# Minibinder variants against a plasmid stabilization protein

The target was a plasmid stabilization protein from Gammaproteobacteria.

Target sequence: MVIVWSKPAREDLHSIHQFIARDSKLYANRVTQDILAKVDVLATMPRLGRTVSEIGEENVREIGMYSYRILYELIGETVYIHGVIHKRRDFKHEDLQR

Starting binder sequence: SSEEARRKDLRQAAKLFLRRFKFRLERAAKSEGVETEEAEQLRKKLVKKGEKVAKALQEGKITPKQARKLFKKLRKKYEKKVKELKKEQQ

Predicted starting complex, target first:
């Protein structure tokens, strides 16, 4: 299957990198590379993740990496990456206004 | 507390529903080759409606099942318009 990163999901990954890079560029690179590698597995194992209980749809799924939830959806031959969010932090309220 | 966890879950669900909705509208227009000004104006209008649905979900005024149904209705309205516009291009 083909992996497609949504613009918001790319922004999530960039924000994660910037946040970590304030303390360590090396670790920021490792974390983001590991997230990318985990997502690439979905091309051959698209149902590796579990359903997102909040959504309750079979094709809307998540996998974990570090303290992050990687949220994705299966549509035809495409794995759409919708977001990379922290397991324990809320999204900022402003994120819903975009 | 469990109320804070539930509010966090609703905020994350609302964000995901809205991101998914926006993405599906863009895909619908691209897949039919009808990226016209009329399609774009309708898309913007429906995104604003989707933002209201997401806010209602975040505030707990509707359930995730209700939000899913409302987003589906908005998406189908857009898909119908896109098909009409494709016919007009022929």
């Amino acid at each position: 299957m083909v992996i497609v990163w949504s613009k918001p999901a790319r922004e999530d990954l960039h924000s994660i990198h910037q946040f970590i890079a304030r303390d360590s560029k090396l670790y920021a690179n490792r974390v983001t590379q590991d997230i990318l590698a985990k997502v690439d597995v979905l091309a051959t194992m698209p149902r590796l993740g579990r359903t997102v209980s909040e959504i309750g749809e079979e094709n809307v799924r998540e996998i974990g990496m570090y303290s992050y939830r990687i949220l994705y959806e299966l549509i035809g031959e495409t794995v759409y990456i919708h977001g990379v969010i922290h397991k324990r932090r809320d999204f900022k309220h402003e994120d819903l206004q975009r | 507390s469990s109320e804070e966890a539930r509010r966090k879950d609703l905020r994350q669900a609302a964000k995901l529903f809205l991101r998914r909705f926006k993405f599906r509208l863009e895909r619908a227009a691209k897949s039919e080759g009808v990226e016209t000004e009329e399609a774009e104006q309708l898309r913007k209008k429906l995104v604003k409606k989707g933002e209201k649905v997401a806010k209602a979900l975040q505030e707990g005024k509707i359930t995730p099942k209700q939000a899913r149904k409302l987003f589906k209705k908005l998406r189908k309205k857009y898909e119908k318009k896109v098909k009409e516009l494709k016919k007009e291009q022929q």

All structures and changes in binding described here were computed, not measured.

## The binder's arginines and the target's acidic residues

Round 1, R19L/R24M in the binder's first helix, was predicted to weaken binding. Leu19 still lay against target Pro8, but lacked arginine's salt bridge to target Asp12 and its hydrogen bond to the backbone of target His82. Met24 lost a salt bridge to target Glu73 and found no new partner. Either loss could have mattered.

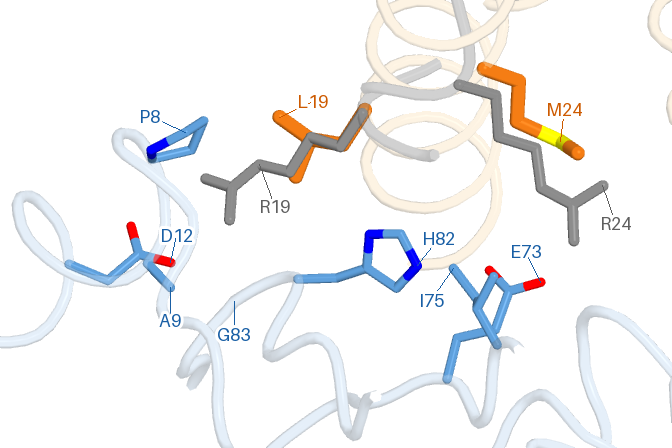
R19L/R24M near target Pro8, Asp12, Glu73 and His82, with old side chains gray, new ones orange and target residues blue. Each close-up shows one of several predicted models, with close polar atoms joined by dashes; some don't hold up in repeat predictions, and the text doesn't count them.

In round 2, R19N sent computed binding sharply down. The model could not place this variant reliably. Asparagine is short and uncharged, so it probably could not reach both target Asp12 and the His82 backbone as Arg19 had.

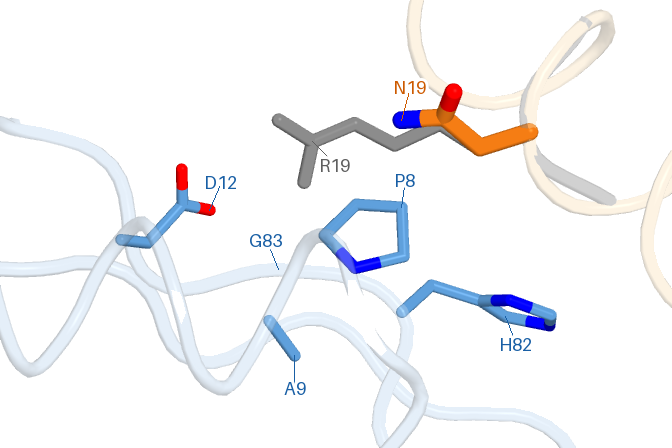
R19N laid onto the parent's pose, near target Pro8, Asp12 and His82.

Round 3, A13K/R27F, gave a poorer predicted binder. In the parent, Ala13 rested against target Glu54 and Arg27 only grazed target Ile75. The variant had no dependable docked position, leaving the cause unclear.

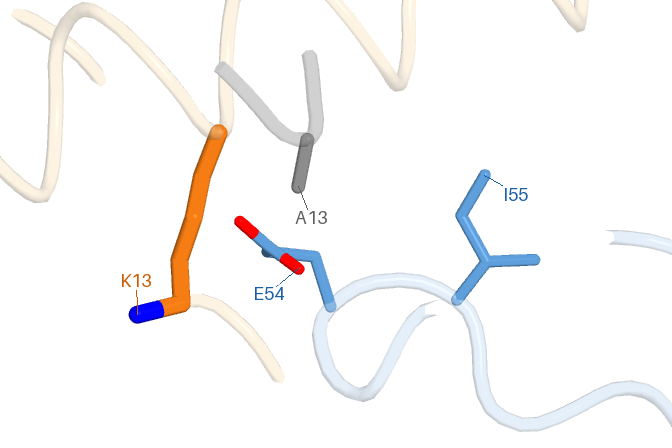
A13K beside target Glu54 and Ile55.

R11K/R20E, in round 4, was strongly disfavored by the calculation, and its placement was also uncertain. Binder Arg11 had made no lasting contact, whereas Arg20 had formed salt bridges with target Glu57 and Glu73. Repulsion between those acids and the new glutamate was a plausible cause, though neither replacement was tested alone.

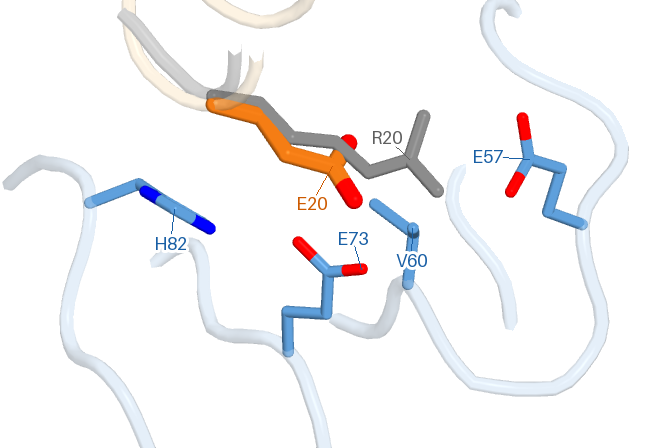
R20E superimposed on the parent's pose, with target Glu57, Val60, Glu73 and His82.

Round 5, R20V, was predicted to strengthen binding, and the variant replaced the starting design as the parent. Valine gave up both salt bridges and touched only target His82. The binder shifted, and its Leu16 left that histidine. The contacts alone did not explain the gain, but a small nonpolar side chain may have let the helix settle more comfortably against the target's strands.

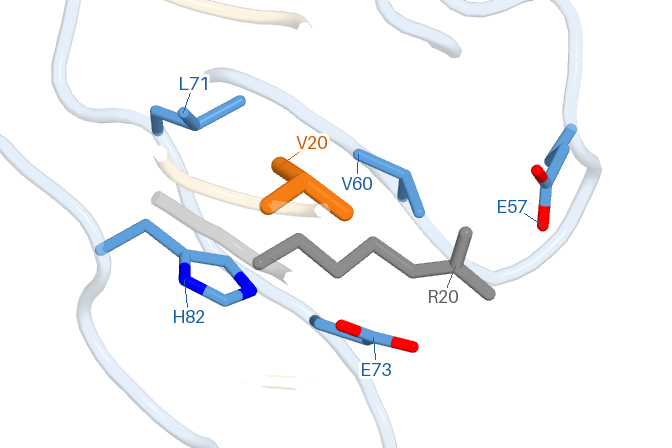
R20V among target Glu57, Val60, Leu71, Glu73 and His82.

## The start of the first helix and its nonpolar face

A5Q left computed binding about the same in round 6 and was not kept. Neither alanine nor glutamine engaged the target steadily from this spot near the binder's amino terminus.

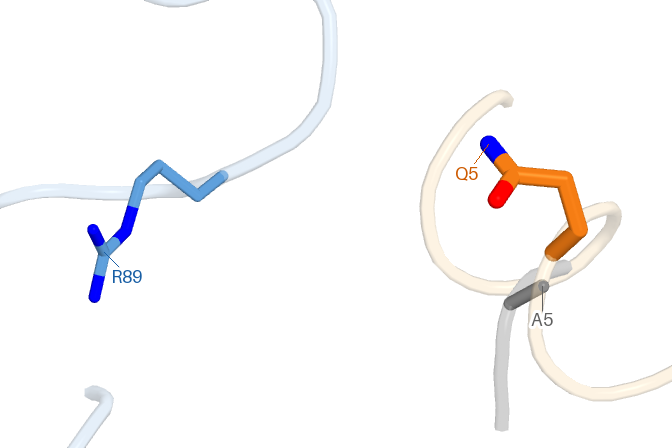
A5Q with target Arg89.

Round 7, F17V/F23I, also made little predicted difference, so the parent stayed. Val17 retained the contacts with target Glu54 and Ile55. Ile23 remained on target Tyr80 and His82 while trading Ile75 for Pro8, and binder Arg27 gained a salt bridge to target Glu73. Smaller nonpolar side chains apparently served about as well as the two rings.

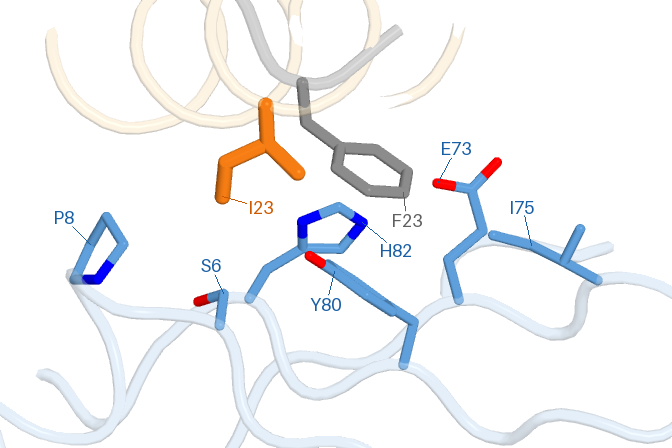
F23I near target Pro8, Ile75, Tyr80 and His82.

With K8G/L16I in round 8, the design became far more likely to bind, by the model, and both replacements were carried forward. Binder position 8 had no stable contact in either parent or variant. Ile16 kept leucine's contacts with target Leu71 and Ile85 and added the loop residues Glu54 and Ile55, while binder Val20 also reached Ile55. Isoleucine branches closer to the backbone and may have fitted better between the target's strands and loop, although a contribution from Gly8 could not be excluded.

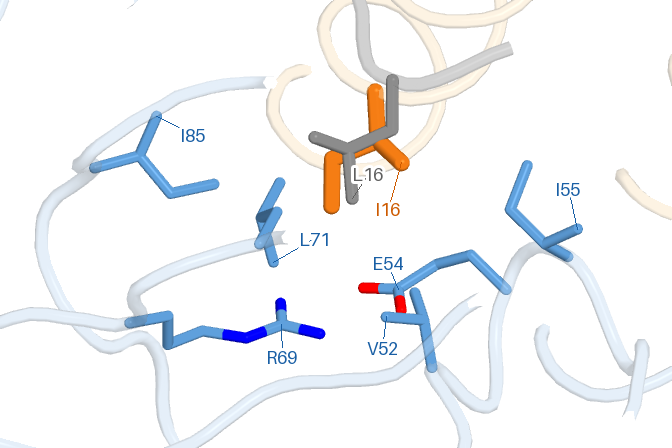
L16I among target Glu54, Ile55, Leu71 and Ile85.

Round 9, K15I/V20Q, produced a much poorer predicted binder. Ile15 lost the contact that the longer lysine had made with target Ile85. Gln20 stayed on target Ile55 but left His82, and the binder moved. Shorter reach at position 15 or a polar amide at position 20 could have disturbed the fit.

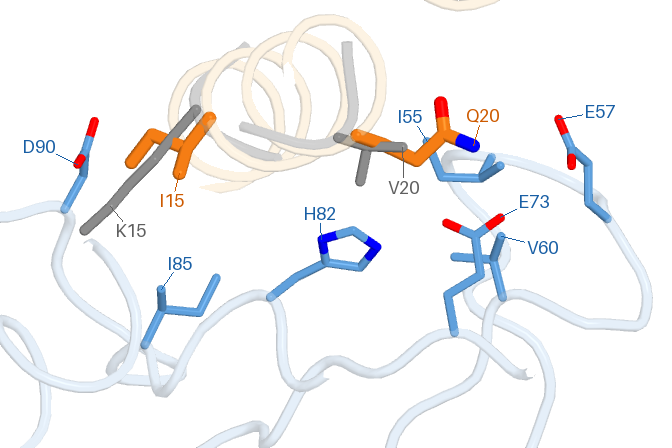
K15I/V20Q with target Ile55, His82 and Ile85.

The calculation was largely indifferent to F23S in round 10, and it was not adopted. The phenyl ring had covered target Ile75, Tyr80 and His82, whereas serine hydrogen-bonded to target Ser6 and His82. The binder repositioned, its Asp9 gaining a salt bridge to target Arg88 and its Gln12 losing target Arg69 and Ile85. Gains and losses may have cancelled.

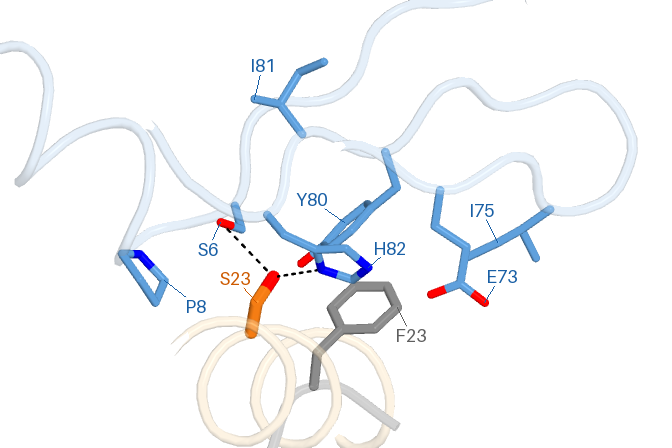
F23S near target Ser6, Ile75, Tyr80 and His82.

## Around target Arg69, Asp12 and Glu54

Computed binding fell steeply with Q12H/A13S in round 11. His12 preserved a hydrogen bond to the backbone of target His86 and touched Arg88, but lost glutamine's hydrogen bond to target Arg69 and its contact with Ile85. Ser13 still met target Glu54, while binder Ile16 no longer did. Either the less flexible ring or the added hydroxyl might have been responsible.

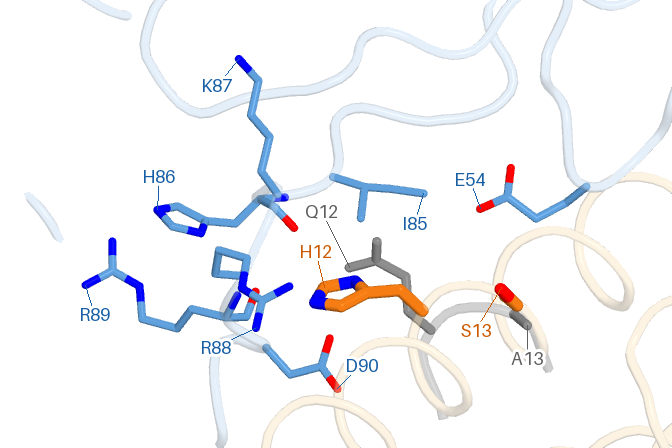
Q12H/A13S with target Glu54, Ile85, His86 and Arg88.

Round 12, R19S, was predicted to weaken binding greatly. Serine only brushed target His82, and the binder shifted. Gone were the contact with target Pro8, the salt bridge to Asp12 and the hydrogen bond to the His82 backbone. Together with the leucine and asparagine variants, this suggested that position 19 needed arginine's length and charged tip.

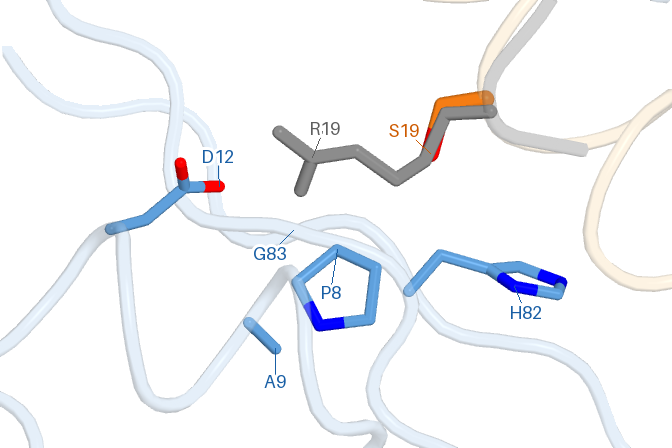
R19S beside target Pro8, Asp12 and His82.

D9T/A13V, in round 13, was much less likely to bind, by the model. Binder position 9 made only glancing contacts before and after. Val13 stayed against target Glu54, but binder Ile16 again lost that residue, as it had alongside Ser13. A side chain larger than alanine may have held the target loop away, though this pair could not establish that.

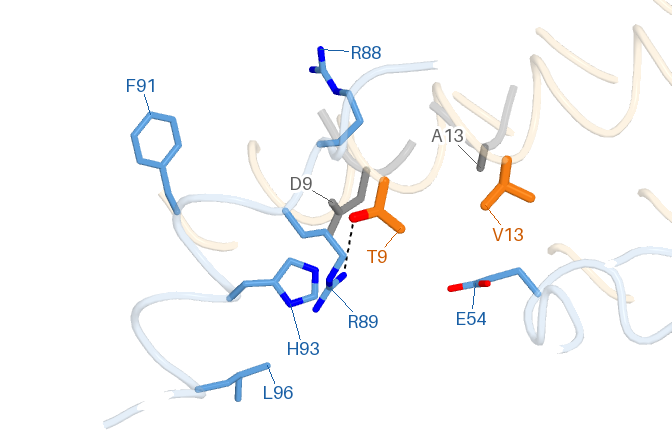
D9T/A13V near target Glu54, Arg88 and Arg89.

## The edges of the interface

Round 14, K15F/R27H, was favored by the calculation and became the parent. Phe15 took over lysine's contact with target Ile85, offering it a wholly nonpolar surface. His27 kept target Ile75 and added Tyr80. Arg68, in the binder's third helix, also gained a hydrogen bond to the backbone of target Ile55. Both rings plausibly suited their hydrophobic neighbors, but their effects were not separated.

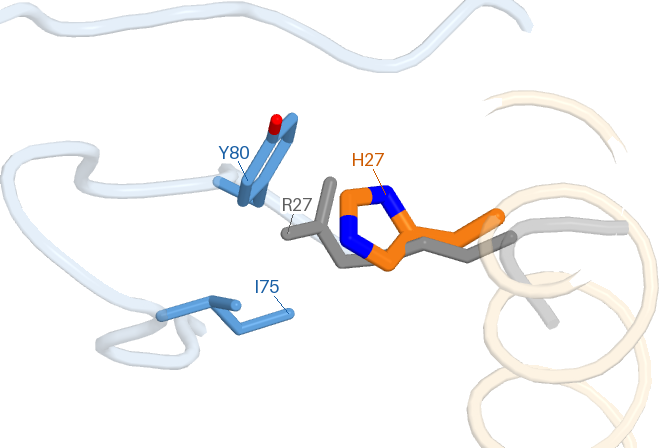
R27H beside target Ile75 and Tyr80.

In round 15, G8A had no appreciable effect on predicted binding and was set aside. The parent's Gly8 backbone hydrogen-bonded to target Arg88, which alanine merely skimmed. That bond seemed to contribute little.

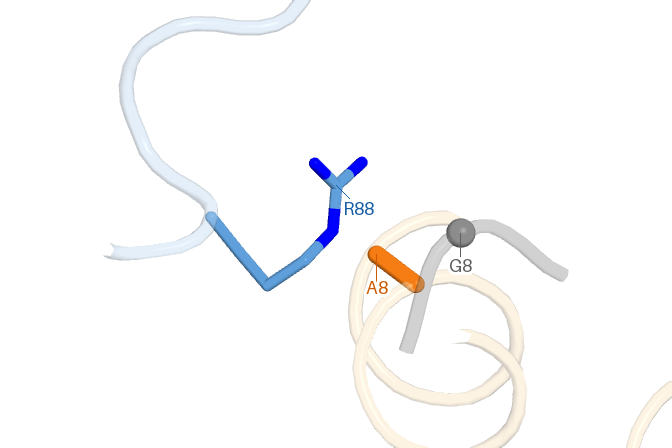
G8A with target Arg88.

D9T alone, in round 16, left computed binding level, and the parent was retained. Threonine lost Asp9's salt bridge to target Arg88, while binder Phe23 picked up target Ile75 and His27 hydrogen-bonded to target Tyr80. This tolerance pointed to A13V as the likelier problem in round 13, although the parent had changed since then.

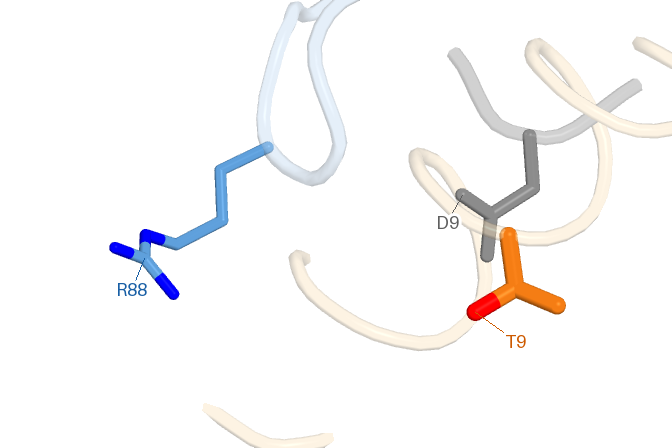
D9T with target Arg88.

Round 17, F17L/R24K, was about as likely to bind as the parent, by the model, and was not carried forward. Leu17 still touched target Ile55 but not Glu54, and binder Arg68 lost its hydrogen bonds to that loop's backbone. Lys24 reproduced arginine's salt bridges to target Glu57 and Glu73, suggesting that either positive side chain could serve.

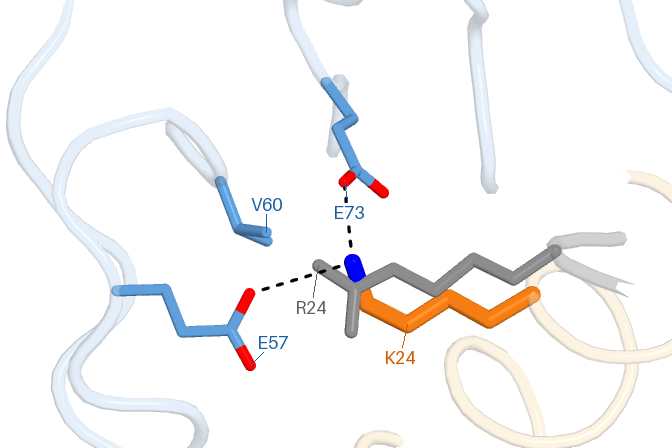
R24K near target Glu57, Val60 and Glu73.

## The patch at target Leu71 and Ile85

The calculation heavily disfavored I16W/F23Y in round 18. Trp16 lay on target Leu71, Gly83 and Ile85 but lost Glu54 and Ile55, and binder Val20 also lost Ile55. Tyr23 kept target Tyr80 and His82 and added Ile75, which binder His27 gave up. The bulky indole may have pushed the helix off the target loop, though tyrosine's share was unknown.

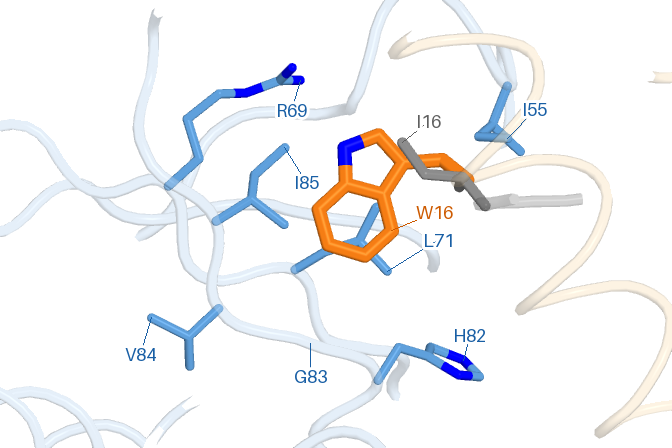
I16W among target Ile55, Leu71, Gly83 and Ile85.

Round 19, I16R, left predicted binding essentially unchanged and did not displace the parent. Arginine still lay against target Leu71 and Ile85 and formed a salt bridge with target Glu62. That bridge may have offset its departure from target Glu54 and Ile55, along with the contacts lost by binder Gln12 and Val20.

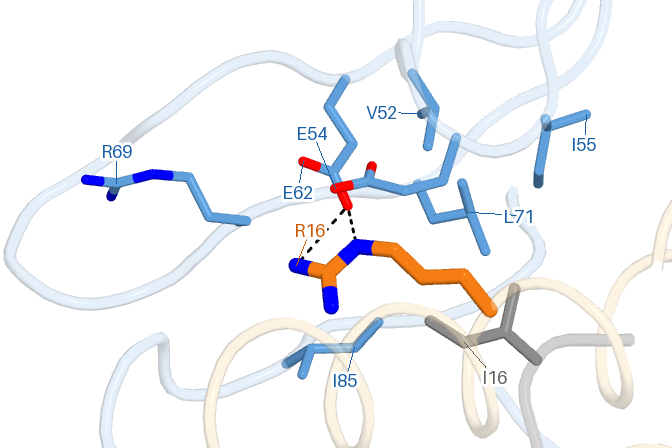
I16R among target Ile55, Glu62, Leu71 and Ile85.

## The whole interface

The best design came from round 14 and combined K8G/K15F/L16I/R20V/R27H. It was a far better predicted binder than the start, with a confidently modelled interface.

Its sequence: SSEEARRGDLRQAAFIFLRVFKFRLEHAAKSEGVETEEAEQLRKKLVKKGEKVAKALQEGKITPKQARKLFKKLRKKYEKKVKELKKEQQ

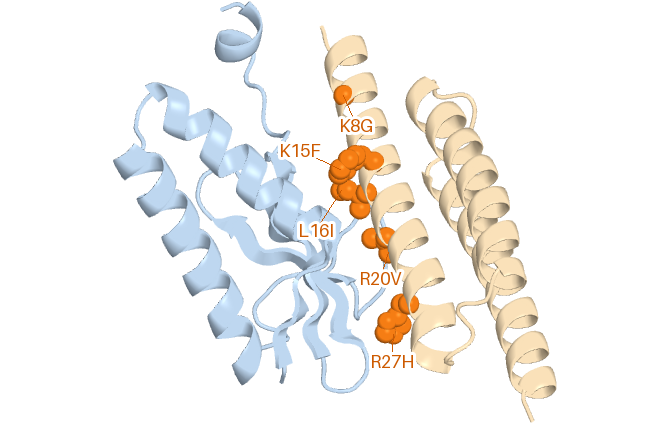
The whole complex, with the target pale blue, the binder pale orange and side chains that differ from the start as orange spheres.

The predictions favored a binder whose first helix laid a nonpolar face across the target's strands and the Glu54–Ile55 loop, flanked by polar contacts. The clearest preference was for Arg19, reaching target Asp12 and the His82 backbone. At position 20, compact valine was favored over arginine despite the lost salt bridges. Paired replacements supported, less directly, Ile16 between target Ile55, Leu71 and Ile85, Phe15 on Ile85, and His27 on Ile75 and Tyr80. They also supported keeping Gln12 by target Arg69 and the small Ala13 against Glu54.

The model allowed more freedom elsewhere on the binder: alanine at 8, threonine at 9, arginine at 16, smaller nonpolar residues at 17, isoleucine or serine at 23, and lysine at 24. It disfavored every variant lacking Arg19, along with pairs that enlarged Ala13, put glutamate or glutamine at 20, or placed tryptophan at 16.